The target was a bacterial protein containing an ATPase AAA-type core domain. Its site comprised a largely nonpolar helical surface, the neighboring strands and an exposed strand edge near the N-terminus.

Target sequence: MGKIEGVSIKNFGPLKDIVMGKTHSKQEAVALNNVTAIIGPSGNGKSTLADAFGFLADCLELGVEAACDEKNRGGFQQIRSQGVVEPISFELYYRESSNTRPITYELMIDEDKTGRPYIKEERLRQRVEKRGWSLSFLYLQNGKGYARESI

Starting 90-residue minibinder: MSKALAEILRKRRKYYEKDGKKFGDKYAKILTAIFGALKLLAAILSADDDTDYEINDIDVDSDGNVEVKVTDDNGNEKEFKLDLDSKEEQ

A model of the two together, with the target as the first chain:
């Protein structure tokens, strides 16, 4: 049984920079399953977090362009946080078991010069050392990428 | 084999096949696990606007089953499950 130990969301609606648990750069943070992780009623955090998770799931299932048009979202410019030009960014920190090195999934979504959403970066990587080295299973950047069958 | 996994693989193959090795089974399983977790988390967080949850555990397996354990604002522990192979809630 694997575990998701961290989630990071940047530039999605009101969620400008949310980090819960571990990330690739903050692997010493407390894992999600050991933290009071939650968005209280301070504004619309809970429903916006649900929307962010649903959006990322739709990106995985439908592709980023279709996801931006689903569920009355209004397109990439409506979905990205107001006042920013940086990509919408997601990161998940995952372990296949307690004895495995952590895996990080990353998705960055931006718009091209015509305003169409595209994958700026997608990456699935695993640390091979306690600190330092990672190997990418999946790495797409600006429409070019590669995948490996295993590490 | 999950139908959700097959669809995720199908959509991902077109991005990667011309520039690298073929898409492997391991990252398809990881992407499916992530997809299942996101679907279940979205459902949990949107289902009851009056209840705040502490997310205690997000467990995923290689078959696409997802379990999320939470504590509600009364201190009660709850568990939610999703099976990607069947047409369940979400």
């Amino acid at each position: 049984m694997g575990k998701i130990e961290g989630v990071s969301i940047k530039n999605f609606g009101p969620l400008k920079d949310i980090v819960m648990g571990k990330t690739h750069s903050k692997q010493e943070a407390v894992a999600l399953n050991n933290v009071t992780a939650i968005i209280g009623p301070s504004g619309n955090g809970k429903s916006t977090l649900a929307d962010a998770f649903g959006f990322l799931a739709d990106c995985l299932e439908l592709g980023v362009e279709a996801a931006c048009d689903e569920k009355n979202r209004g397109g990439f410019q409506q979905i990205r946080s107001q006042g920013v030009v940086e990509p919408i960014s997601f990161e998940l920190y995952y372990r296949e078991s307690s004895n495995t090195r952590p895996i990080t999934y990353e998705l960055m979504i931006d718009e091209d010069k015509t305003g169409r959403p595209y994958i700026k970066e997608e990456r699935l990587r695993q640390r091979v050392e306690k600190r330092g080295w990672s190997l990418s299973f999946l790495y797409l950047q600006n429409g070019k990428g590669y995948a490996r069958e295993s590490i | 084999m999950s139908k959700a996994l097959a669809e995720i693989l199908r959509k991902r193959r077109k991005y990667y096949e011309k520039d690298g090795k073929k898409f492997g089974d391991k990252y398809a399983k990881i992407l499916t696990a992530i997809f299942g977790a996101l679907k279940l988390l979205a459902a949990i967080l949107s289902a009851d606007d009056d209840t705040d949850y502490e997310i205690n555990d997000i467990d995923v397996d290689s078959d696409g089953n997802v379990e999320v354990k939470v504590t509600d604002d009364n201190g009660n522990e709850k568990e939610f499950k999703l099976d990607l192979d069947s047409k369940e809630e979400q």

All structures and effects described here were computed, and none was measured. Swaps always refer to the binder, and each step was made on, and compared with, the best design so far. The starting binder met the target through its first two helices and its first strand, which paired with the backbone of target G2 and I4.

For the I58K variant, predicted binding weakened. In the first strand, I58 had paired with the backbone of target I4 and rested against I4 and L32. Lysine reached only target M1, and the binder shifted, suggesting that a branched nonpolar side chain helped hold the strands together.

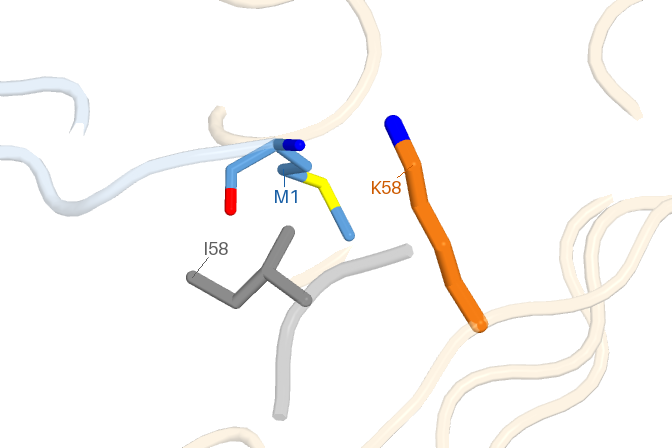
Close-up of I58K near target M1, with the old binder overlaid on the new pose, the old side chain gray, the new one orange and target residues blue. Here and below, any dashes link polar atoms that lie close in one sampled model; a bond that most other predictions lack is treated as absent in the text.

With K22R+L41N, modelled affinity decreased. Loop position 22 made no stable target contact before or after, while position 41, in the second helix, still met target F53. An amide probably suited that aromatic ring less than leucine did, although the swaps were not separated.

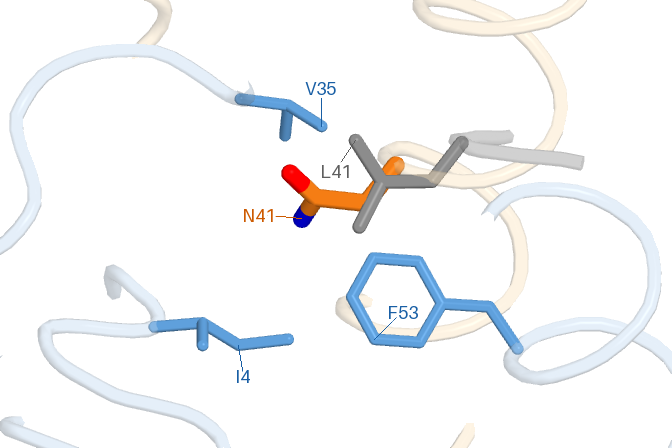
Close-up of L41N with target I4, V35 and F53.

Carrying L41I, the modelled complex appeared less stable. Isoleucine also lay against target F53, but binder Y16 and Y27 lost contact with target A147. The local contacts offered no clear explanation; leucine's shape may have mattered as well as its hydrophobicity.

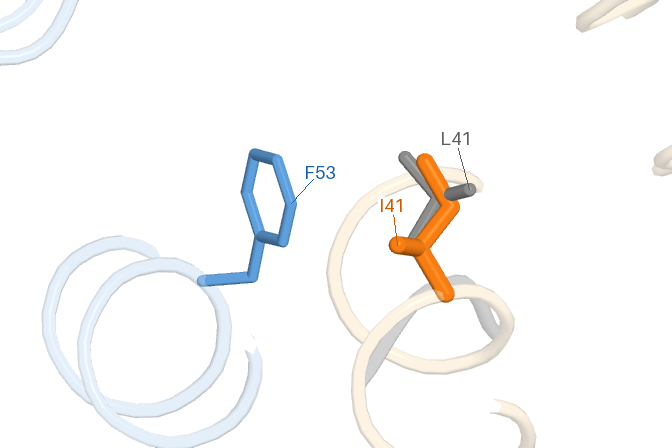
Close-up of L41I with target F53.

I34P was predicted to reduce affinity sharply. In the second helix, I34 had contacted target L92 and Y105, whereas proline met Y94 instead. Proline lacks a backbone amide hydrogen and probably disturbed the helix while also giving up nonpolar packing.

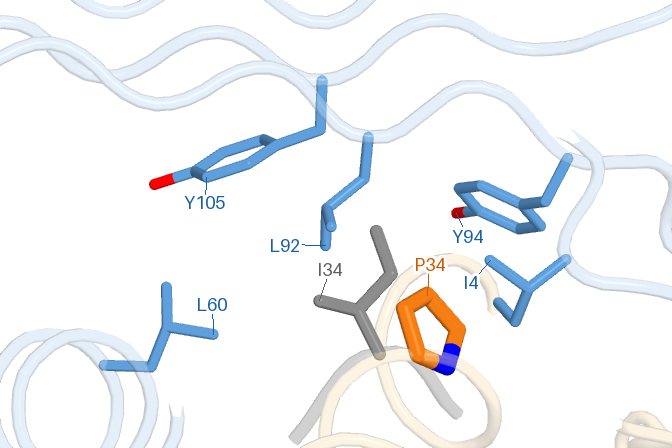
Close-up of I34P with target I4, L60, L92, Y94 and Y105.

L31V+L38F was computed to be unfavorable for binding. Both swaps lay in the second helix. Valine lost the contact of L31 with target Y105 and only grazed L60. Phenylalanine kept the contacts of L38 with target F53 and L56 but exchanged A57 for V7 and L92. Either the shorter valine or the bulkier ring could have been responsible.

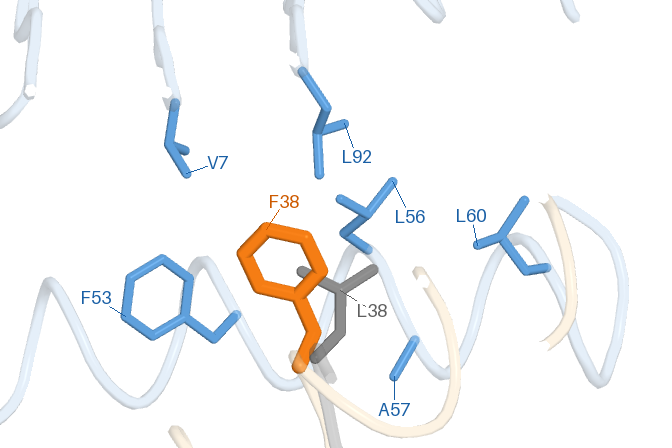
Close-up of L38F with target V7, F53, L56, A57, L60 and L92.

In the model, Y15F seemed to leave complex formation essentially unaffected and was not retained. The first-helix tyrosine had rested on target I119, while phenylalanine only brushed L140. Neither the hydroxyl nor that contact appeared critical.

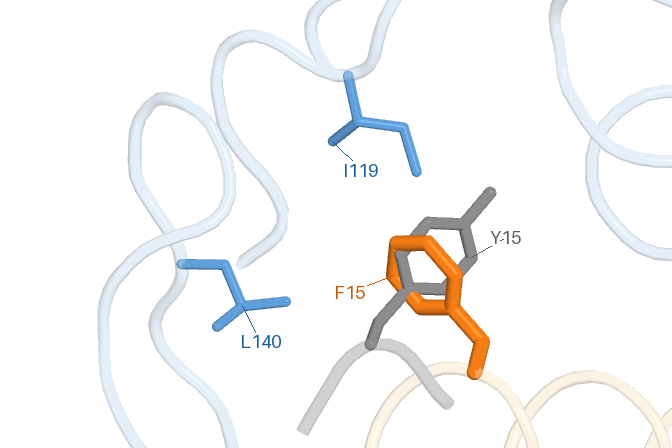
Close-up of Y15F with target I119 and L140.

For the L31Y variant, predicted binding strengthened, and it became the best design so far. Leucine had contacted target Y105; tyrosine kept that contact, added L60 and L124, and hydrogen-bonded to E122. Its ring plausibly filled the nonpolar space while bringing a hydroxyl to the nearby carboxylate.

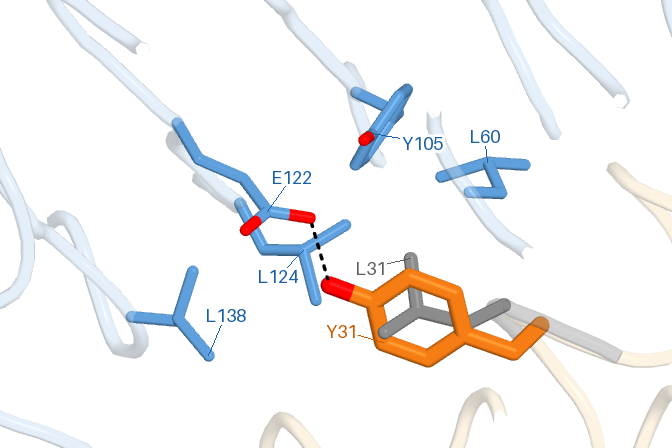
Close-up of L31Y with target L60, Y105, E122, L124 and L138.

With Y15Q+A42E, computed affinity roughly matched the best design so far, and the pair was not kept. Y15 had by then lain against target L140 and G143, but glutamine only skimmed G143. In the second helix, glutamate exchanged the contact of A42 with target F53 for G54 and a salt bridge to K71. A loss and a gain may have offset each other.

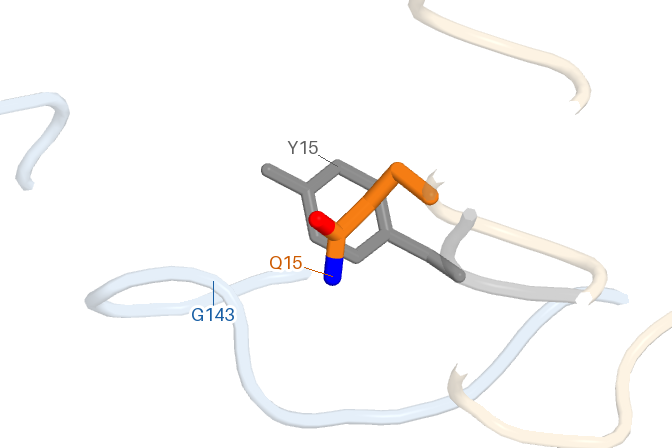
Close-up of Y15Q with target G143, the old binder overlaid on the new pose.

Carrying K21R+I55S, the predicted complex appeared far less stable. Loop position 21 merely moved its faint contact from target E149 to A147. In the first strand, I55 had contacted target I39, whereas serine scarcely reached N34 and V35. Binder I58 also lost its pairing with target I4, pointing to the strand as the likelier cause.

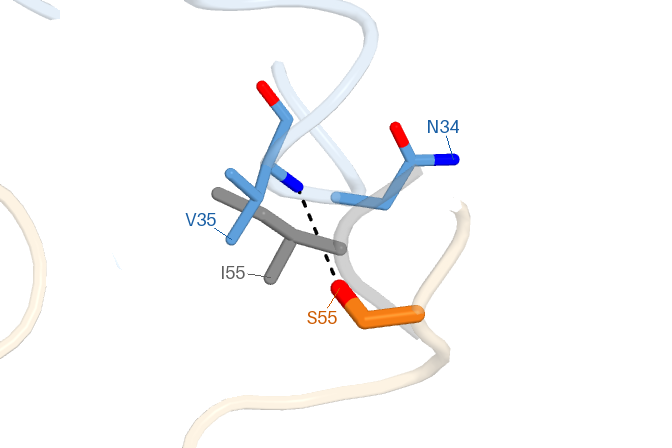
Close-up of I55S with target N34 and V35, the old binder overlaid on the new pose.

I55E was predicted to reduce affinity greatly. Glutamate gave up target I39 for marginal contacts with K3 and N33, and binder I58 again lost its pairing with target I4. This single swap supported the inference that a nonpolar residue at 55 anchored the strand.

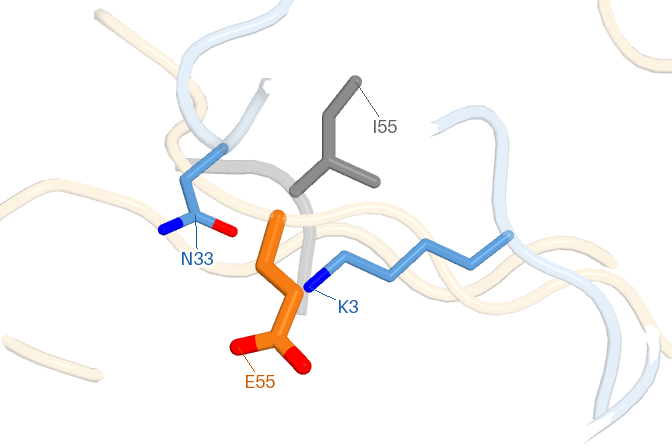
Close-up of I55E with target K3 and N33, the old binder overlaid on the new pose.

I8V was about neutral for predicted binding and was not adopted. Both side chains at this first-helix position lay against target L60 and E61, so the extra carbon of isoleucine seemed dispensable.

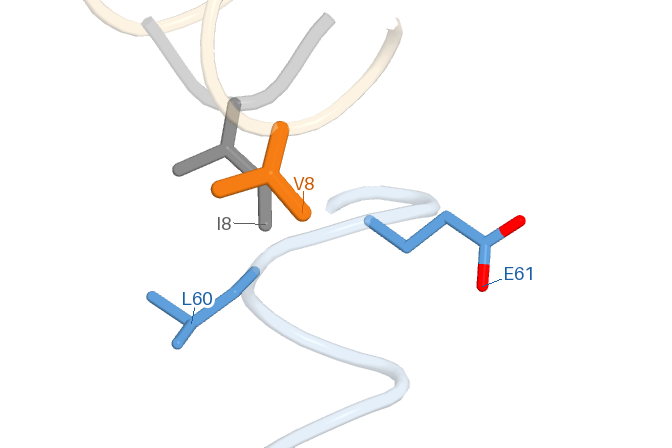
Close-up of I8V with target L60 and E61.

In the model, R12L seemed to disfavor complex formation. From the first helix, arginine had formed a salt bridge with target E122 and a hydrogen bond to the backbone of L60. Leucine could supply neither and hardly reached target L138, which probably explained the decline.

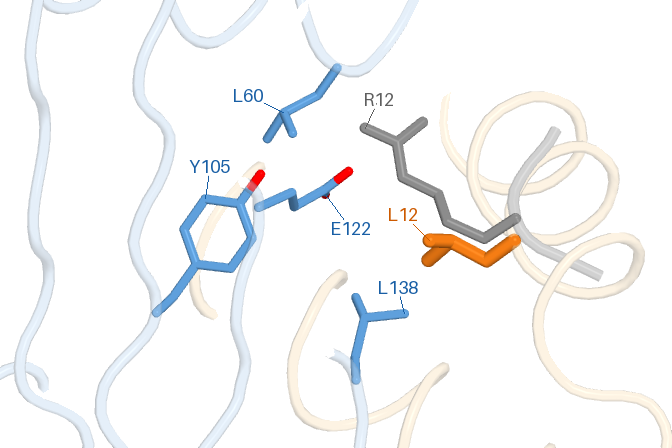
Close-up of R12L with target L60, Y105, E122 and L138.

For the Y31H+L38G variant, predicted binding fell steeply. Histidine kept target L60 but lost Y105, L124 and the hydrogen bond to E122. Glycine left only slight contacts with target F53, G54 and A57 where leucine had packed, and the pose shifted. Both swaps removed bulk from the second helix, and glycine also tends to loosen helices, so neither could be singled out.

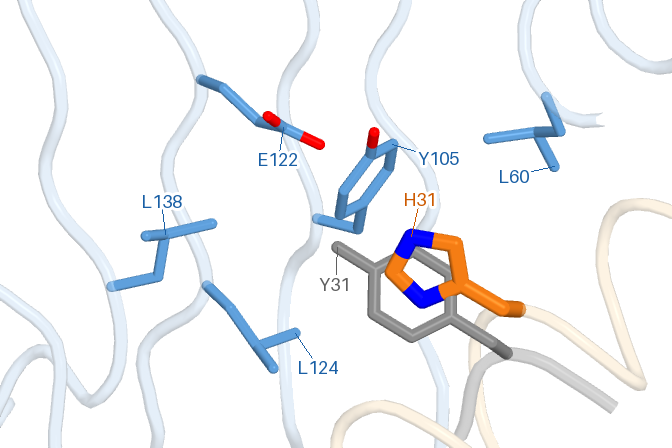
Close-up of Y31H with target L60, Y105, E122, L124 and L138.

With L38H, modelled affinity decreased markedly. Histidine hydrogen-bonded to the backbone of target A50 and contacted F53 and G54, but lost L56 and A57 as the binder moved. The new bond apparently did not compensate for placing a polar ring in a nonpolar patch.

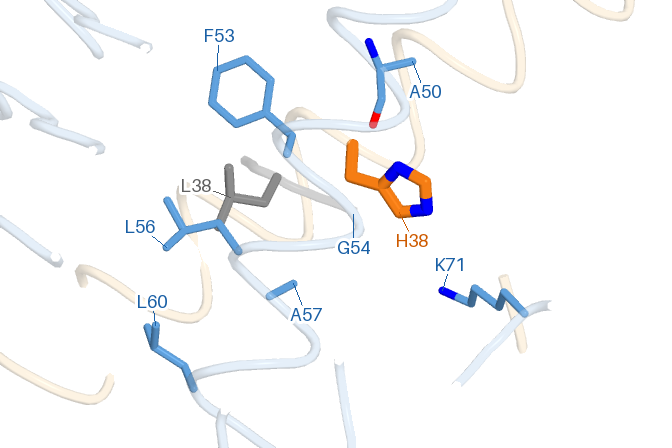
Close-up of L38H with target A50, F53, G54, L56, A57, L60 and K71.

Carrying Y27W, the computed complex appeared less stable. In the second helix, Y27 had contacted target L124, F137 and L138 and hydrogen-bonded to the backbone of F137 and R148. Tryptophan kept the packing on L124 and F137 and reached S150, but lost L138 and both bonds, perhaps because its larger ring misplaced the polar group.

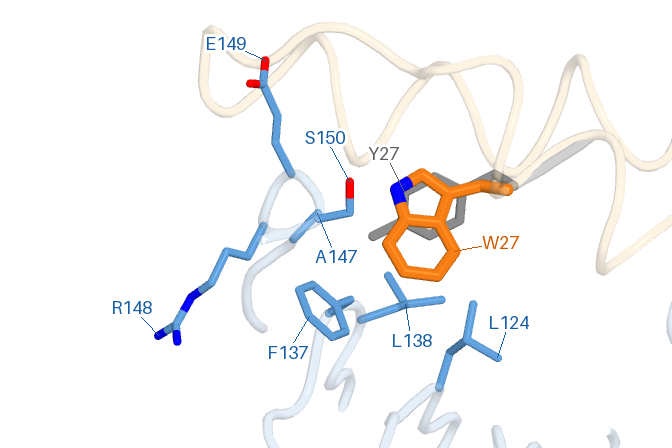
Close-up of Y27W with target L124, F137, L138, A147, R148, E149 and S150.

E7R+A42N was predicted to enhance affinity and became the best design so far, with L31Y retained. In the first helix, E7 had only skirted the like-charged target E61, whereas arginine packed against it and formed a salt bridge. Asparagine kept the contact of A42 with target F53, added G54 and hydrogen-bonded to the backbone of A50. Both changes were chemically plausible gains, but neither was tested alone.

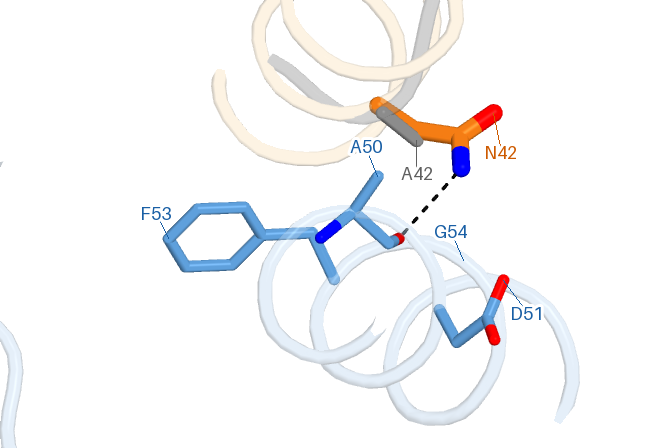
Close-up of A42N with target A50, D51, F53 and G54.

I8V+Y27H was roughly neutral for computed binding and was not carried forward. Valine again preserved the contacts with target L60 and E61. Histidine lost target L124 but retained F137, L138 and R148, including the backbone hydrogen bonds. Together with Y27W, this suggested that those bonds mattered more than ring size.

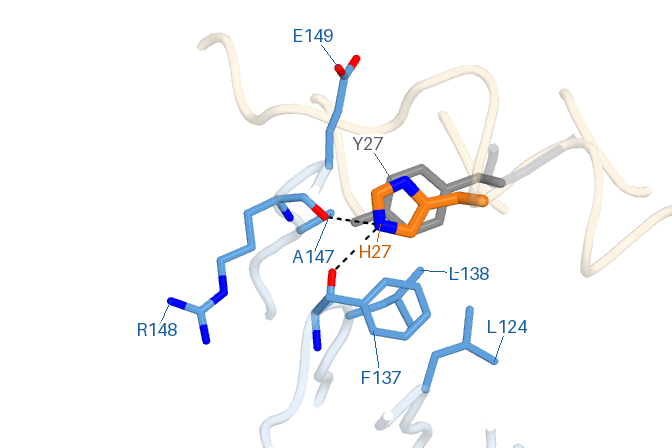
Close-up of Y27H with target L124, F137, L138, A147, R148 and E149.

In the model, R7K+I55L seemed to disfavor complex formation. Lysine preserved the packing and salt bridge with target E61. I55 had rested on target V35 in this design, while leucine met L32 and I38, and binder D59 lost target M1. Isoleucine may have suited the strand better, but the contacts did not settle which swap was costly.

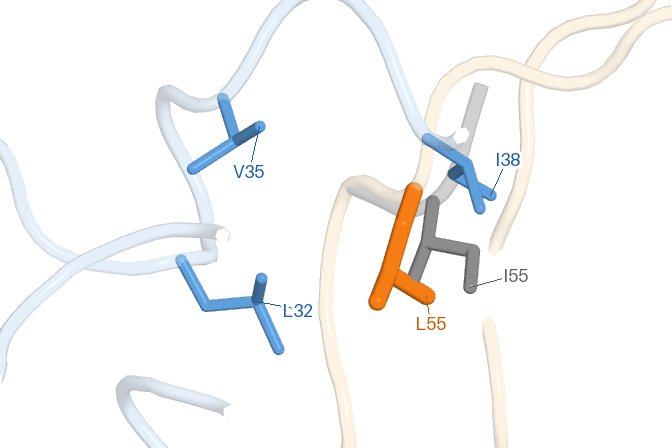
Close-up of I55L with target L32, V35 and I38.

The overall best design carried E7R+L31Y+A42N. It was predicted to bind far better than the starting design, and its interface was modelled with confidence.

Final sequence: MSKALARILRKRRKYYEKDGKKFGDKYAKIYTAIFGALKLLNAILSADDDTDYEINDIDVDSDGNVEVKVTDDNGNEKEFKLDLDSKEEQ

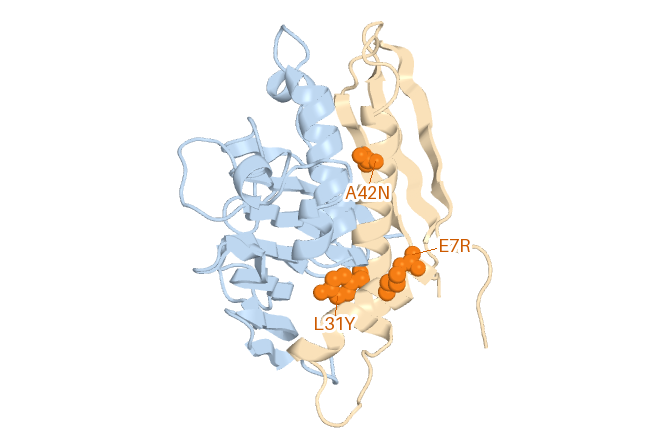
The final complex, with the target pale blue, the binder pale orange and the side chains that differ from the start shown as orange spheres.

Overall, the predictions favored a nonpolar second-helix face, with binder I34 against target L92 and Y105, L38 against F53, L56 and A57, and L41 against F53. They also favored isoleucine at binder positions 55 and 58, apparently supporting the strand pairing with target I4. Around this core, the preferred polar groups had specific partners: binder R12 and Y31 with target E122, and tyrosine or possibly histidine at 27 with the backbone of target F137 and R148. Binder R7 opposite target E61 and N42 beside target A50 were favored as a pair, while positions 8 and 15 tolerated modest changes. The predictions argued against proline at 34, polar or charged residues at 55 and 58, histidine at 38, tryptophan at 27 and loss of the arginine at 12. Even the conservative exchange of leucine for isoleucine at 41 was disfavored.